Mutations in a minibinder against tRNA(M5U54)methyltransferase

The target is the RNA methyltransferase tRNA(M5U54)methyltransferase from Mucoraceae.

Target sequence: MTDEATTNVLVTITNPKANQILIPSQQLIFQYTVNGASSNGTSRPNPAPNYPSSLDVYFKWTQNSQNIQLKAASGLATDVVAGGSSKLYNHRWKLPNCRFFRRYMPSEWSYSLVFDPQYPDPAANNMSKPVHTPLVPLGPKQSQITIPISILFNATAMADSHHKGC

Starting binder: PLSESELEMMLILRDMFGYDEAEVRAFLLYLIARDASAGASASASASAEDEGGGNYYSFNFSKYTTDELEEMLEQFRQ

All structures and outcomes described here were computed, and none was measured.

The first mutant carried G54E, at a binder loop glycine with no stable target contact. The calculation was essentially indifferent, and the parent sequence was kept. The glutamate found no lasting partner either.

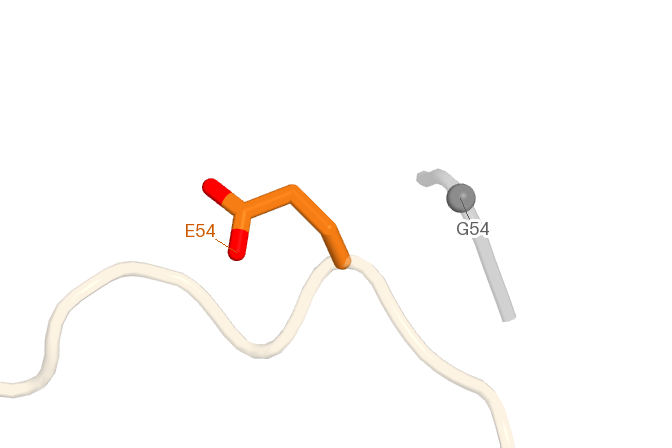
G54E, with the old binder overlaid on the new pose and no target residue near enough to draw; close-ups show old side chains in gray, new ones in orange and target residues in blue. Throughout, dashed lines are the polar contacts of just the one model drawn; only those that persist from model to model count as bonds in the text.

Next came E8L, Y64V and T65K together. In the binder's first helix, E8 had hydrogen-bonded to target Y104; in a loop, Y64 had grazed target K71 and T65 had rested against target K71 through S74. The calculation strongly disfavored this mutant. It could not be placed reliably on the target. Leucine cannot make the side-chain hydrogen bond, and lysine might repel target K71, but the effects could not be separated.

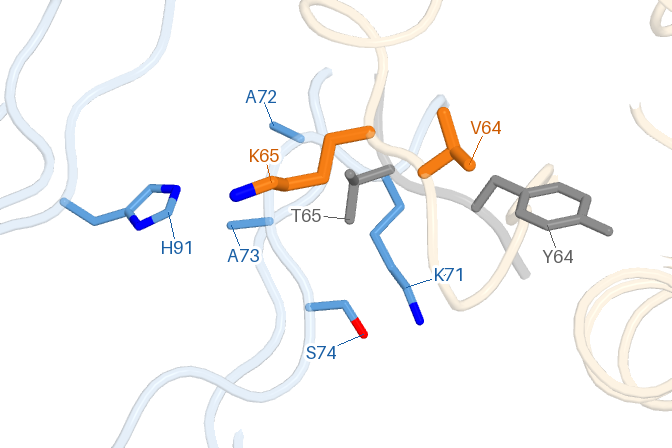
T65K and Y64V, with target K71, A72, A73, S74 and H91.

I12M, S62W and D67E were also combined. I12 had lain against target W61, F100 and Y104, S62 had made a backbone hydrogen bond to target K71, and D67 had brushed target R92 and W93. The combination was heavily disfavored. M12 exchanged Y104 for target L70, W62 made no lasting contact, and E67 only skimmed target H91. The lost Y104 and K71 contacts were both plausible causes.

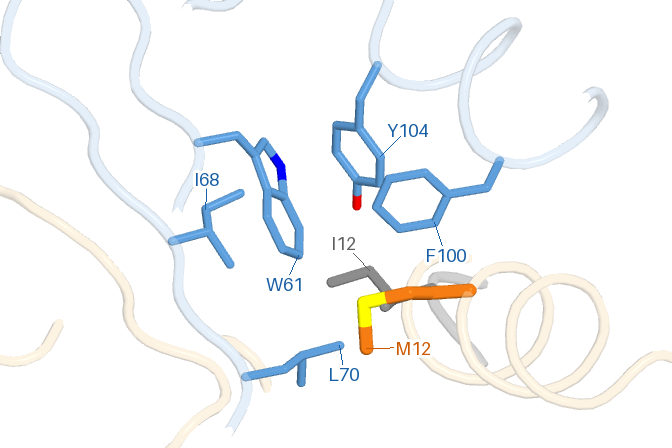
I12M, with target W61, I68, L70, F100 and Y104.

M16Q changed a first-helix residue that had nestled against target L70, P96 and F100, its backbone hydrogen-bonded to that of target N97. This was strongly disfavored, and no trustworthy binding mode emerged. Glutamine is close to methionine in size, so the likely problem was burying a polar amide among nonpolar groups.

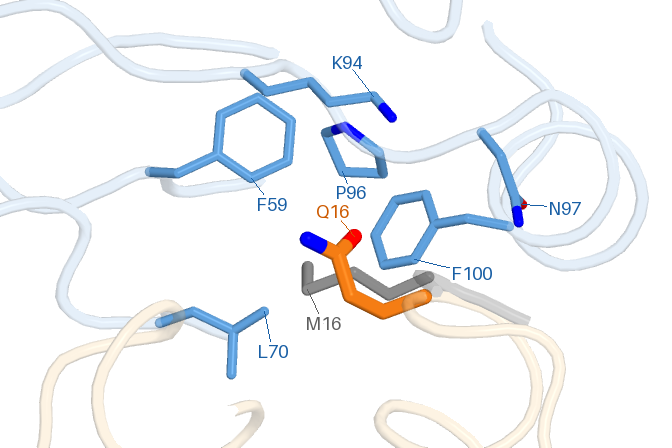
M16Q, with target F59, L70, K94, P96, N97 and F100.

L11R replaced a first-helix leucine that had leaned on target R103. The calculation weighed heavily against it. The binder shifted, leaving R11 without a stable contact. Repulsion between the arginines may have contributed in this particular sequence.

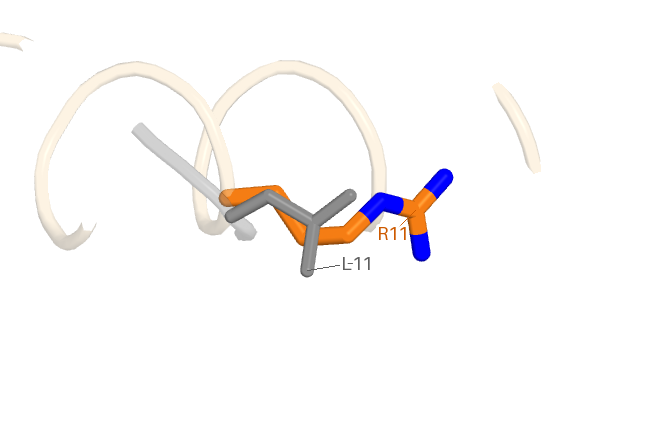
L11R, with the old binder overlaid on the new pose and no target residue near enough to draw.

The next mutant paired R14A, in the first helix, with G54E. Neither old residue had a consistent target contact. The pair was favored and became the parent sequence. A14 lightly touched target R99, E54 grazed target S65, and binder G18 gained a backbone hydrogen bond to R99. Since G54E alone had been neutral, R14A was the likelier cause, perhaps by removing positive charge near R99.

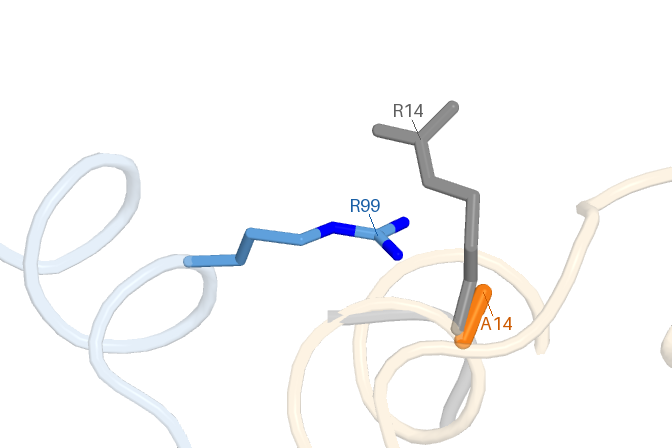
R14A, with target R99.

M16F altered the methionine lying against target L70, P96 and F100. The calculation favored it, and it was carried forward. F16 kept those contacts and the backbone bond to target N97 while also reaching target F59 and W93, although binder I12 lost touch with F100. The aromatic ring probably filled this hydrophobic pocket more completely, consistent with glutamine having fared so poorly.

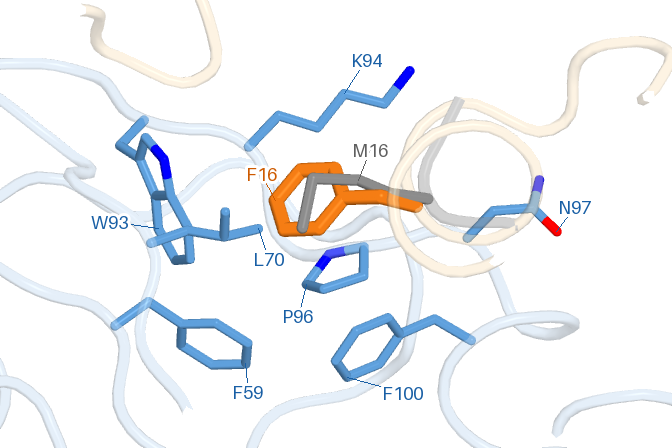
M16F, with target F59, L70, W93, K94, P96, N97 and F100.

N55R changed a loop residue that had no persistent contact with the target. It was disfavored. The arginine made none either, so the contacts offered no explanation.

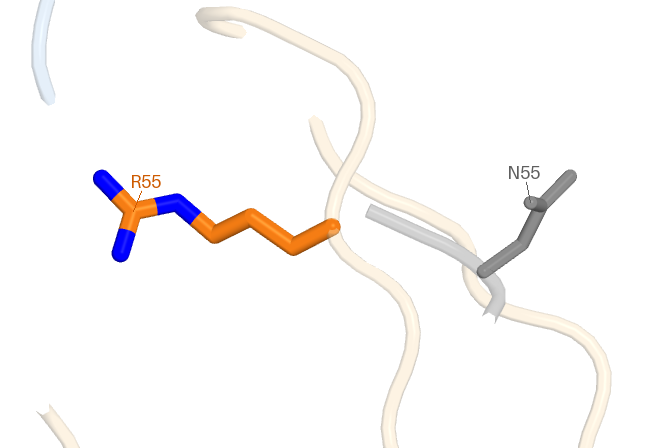
N55R, with the old binder overlaid on the new pose and no target residue near enough to draw.

N55R was then joined by F59V and T65D. Of these binder loop residues, only T65 had steadily touched the target, along K71 through S74. This mutant was disfavored too. R55 and V59 remained unengaged, while D65 lost target A72 but hydrogen-bonded to the backbone of S74. Binder F16 lost its backbone bond to target N97. With N55R already unfavorable alone, the aspartate's share was unclear.

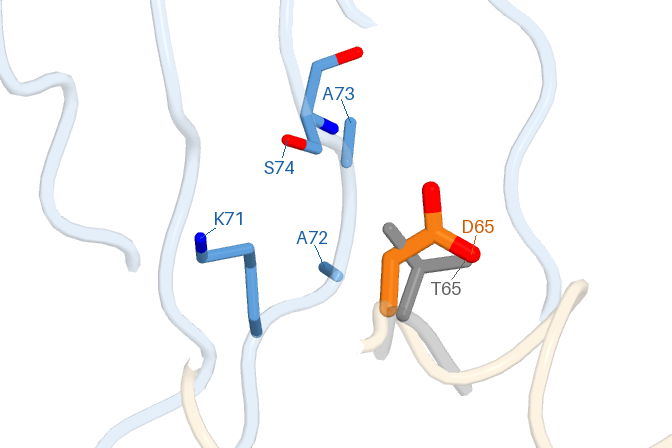
T65D, with target K71, A72, A73 and S74.

Another mutant combined A14G, F16M and E51A. A14 had grazed target R99, F16 had occupied the hydrophobic pocket, and E51, in a loop, had no regular partner. The result was strongly disfavored by the calculation. G14 still skimmed R99 and A51 stayed free, but M16 lost target F59, W93 and the bond to N97. A less well filled pocket probably hurt, and glycine may also have loosened the helix.

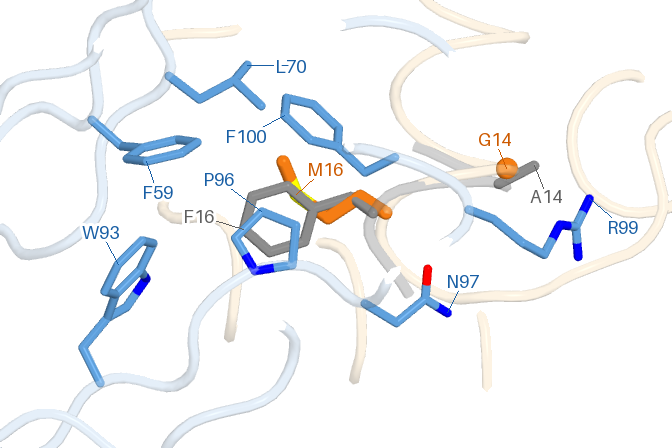
F16M and A14G, with target F59, L70, W93, P96, N97, R99 and F100.

L11R, N55R and S62E were tried together. L11 had rested on target R103, N55 had no stable contact, and S62 had made its backbone bond to target K71. This mutant was favored and became the new parent sequence. E62 kept that bond, lay against target Y58 and Q69, and hydrogen-bonded to Q69. R11 now settled against R103 despite their like charges, R55 stayed unengaged, and binder E8 regained its hydrogen bond to target Y104. Both arginine mutations had been disfavored singly, so the longer reach of E62 was the likeliest source of the gain, though S62E was never tested alone.

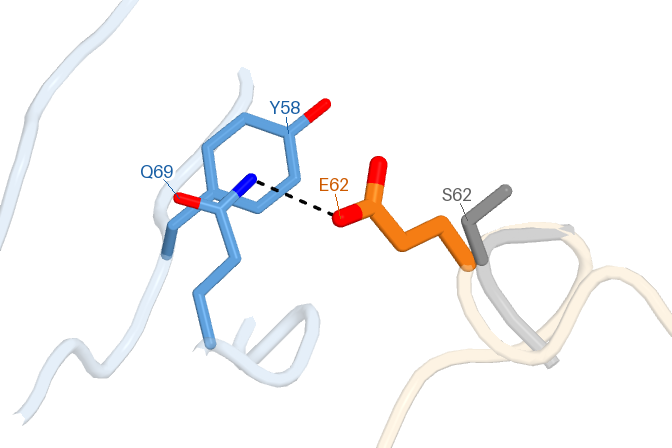
S62E, with target Y58 and Q69.

R11L and F16M restored two starting residues, replacing the arginine beside target R103 and the phenylalanine in the pocket. The calculation disfavored this by a wide margin. L11 still touched R103, but M16 again fell short of target F59 and W93. Binder I12 recovered target F100, while binder L13 lost target L70. The pattern supported phenylalanine at 16, without isolating the role of position 11.

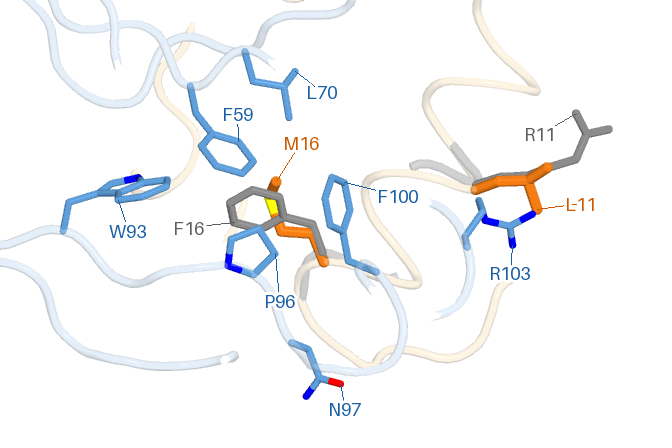
F16M and R11L, with target F59, L70, W93, P96, N97, F100 and R103.

F17H was paired with E62Q. F17 had only brushed target N97, whereas E62 had engaged target Y58, Q69 and K71. The pair was disfavored, even though binder E21 gained a salt bridge to target R103. H17 likewise brushed N97. Q62 kept Y58 and K71 but no longer lay against Q69, hydrogen-bonding to its backbone instead. The carboxylate may suit this spot better than an amide, although the histidine could also have mattered.

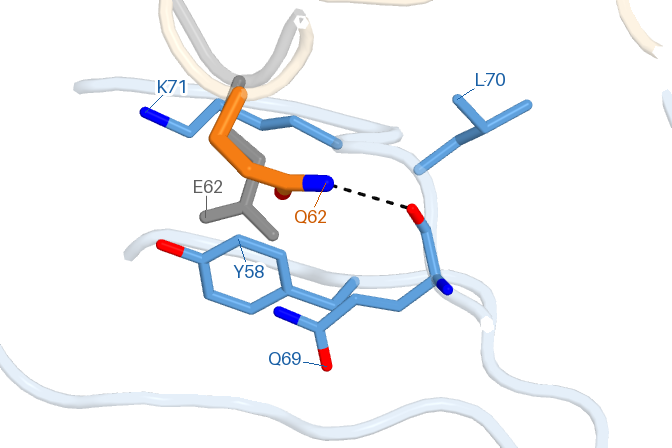
E62Q, with target Y58, Q69, L70 and K71.

I12L and D15Q both changed the first helix. I12 had contacted target W61 and Y104, while D15 had lain against target R99 and F100 and formed salt bridges with R99 and R103. This mutant was strongly disfavored. L12 kept its partners and added target L70, but Q15 merely rested on R103. Hydrogen bonds from binder E8, F16 and Y19 to the target also disappeared. Removing the negative charge beside the target's arginines was probably the larger cost.

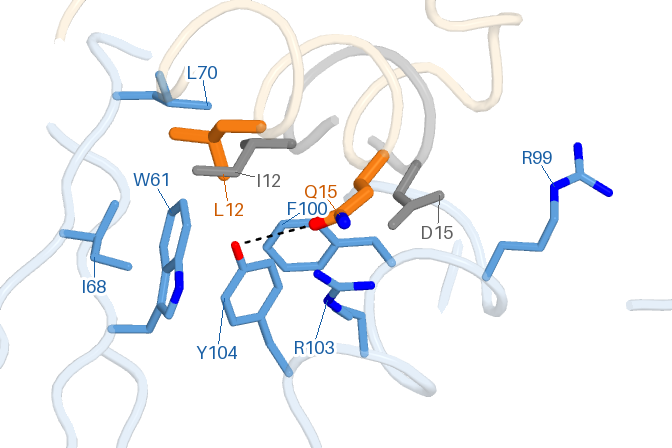
I12L and D15Q, with target W61, I68, L70, R99, F100, R103 and Y104.

Y19R, E62G and T65D changed binder loop residues. Y19 had made a backbone hydrogen bond to target R99, E62 had held target Y58, Q69 and K71, and T65 had lain along target K71 through S74. The calculation came down firmly against this combination. R19 kept its bond, but the binder moved, with G62 hydrogen-bonding to target S74 and D65 to target H91. Binder R55 gained backbone bonds to target S65 and N67, and I12 reached target I68, yet the first helix lost its Y104 contacts and M9 left target L70. Losing the E62 side chain may have freed the loop to slip.

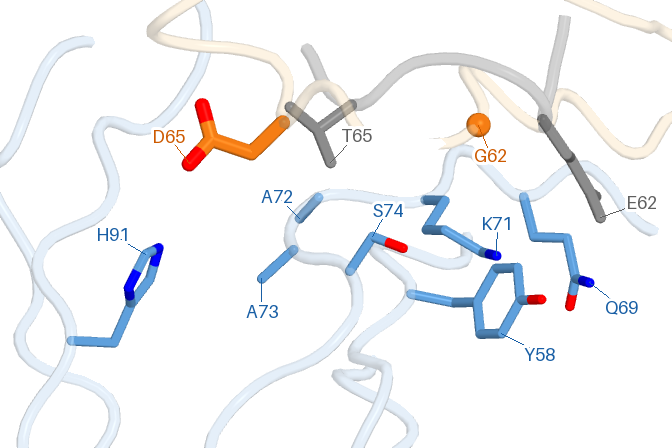
T65D and E62G, with target Y58, Q69, K71, A72, A73, S74 and H91.

The best design overall carried L11R, R14A, M16F, G54E, N55R and S62E. The calculation greatly favored it over the starting binder, and its interface was predicted with confidence.

Final binder: PLSESELEMMRILADFFGYDEAEVRAFLLYLIARDASAGASASASASAEDEGGERYYSFNFEKYTTDELEEMLEQFRQ

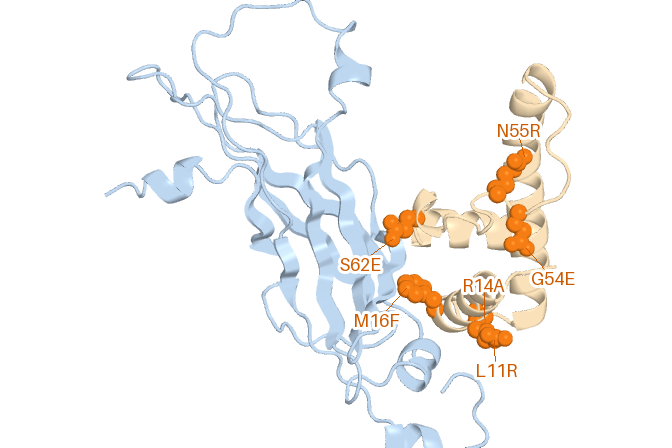
The final complex, with the target in pale blue, the binder in pale orange and side chains that differ from the start as orange spheres.

Against this target, the predictions favor a binder helix anchored by phenylalanine at 16, in the pocket formed by target F59, L70, W93, P96 and F100. Nonpolar binder residues support it, with M9 and L13 on target L70 and I12 on target W61 and Y104. They also favor aspartate at 15 for target R99 and R103, and apparently alanine over arginine at 14. Binder E8 adds a hydrogen bond to target Y104, while arginine at 11 was acceptable only in some company.

Along the target strand containing Q69 and K71, the predictions lean toward glutamate at binder position 62 and threonine at 65, although these were changed only in combinations. Binder T66, never varied, hydrogen-bonds to the K71 backbone and to target W93. The calculation argues most clearly against a polar or smaller residue at 16 and, less directly, against neutralizing 15 or placing glycine, tryptophan or glutamine at 62.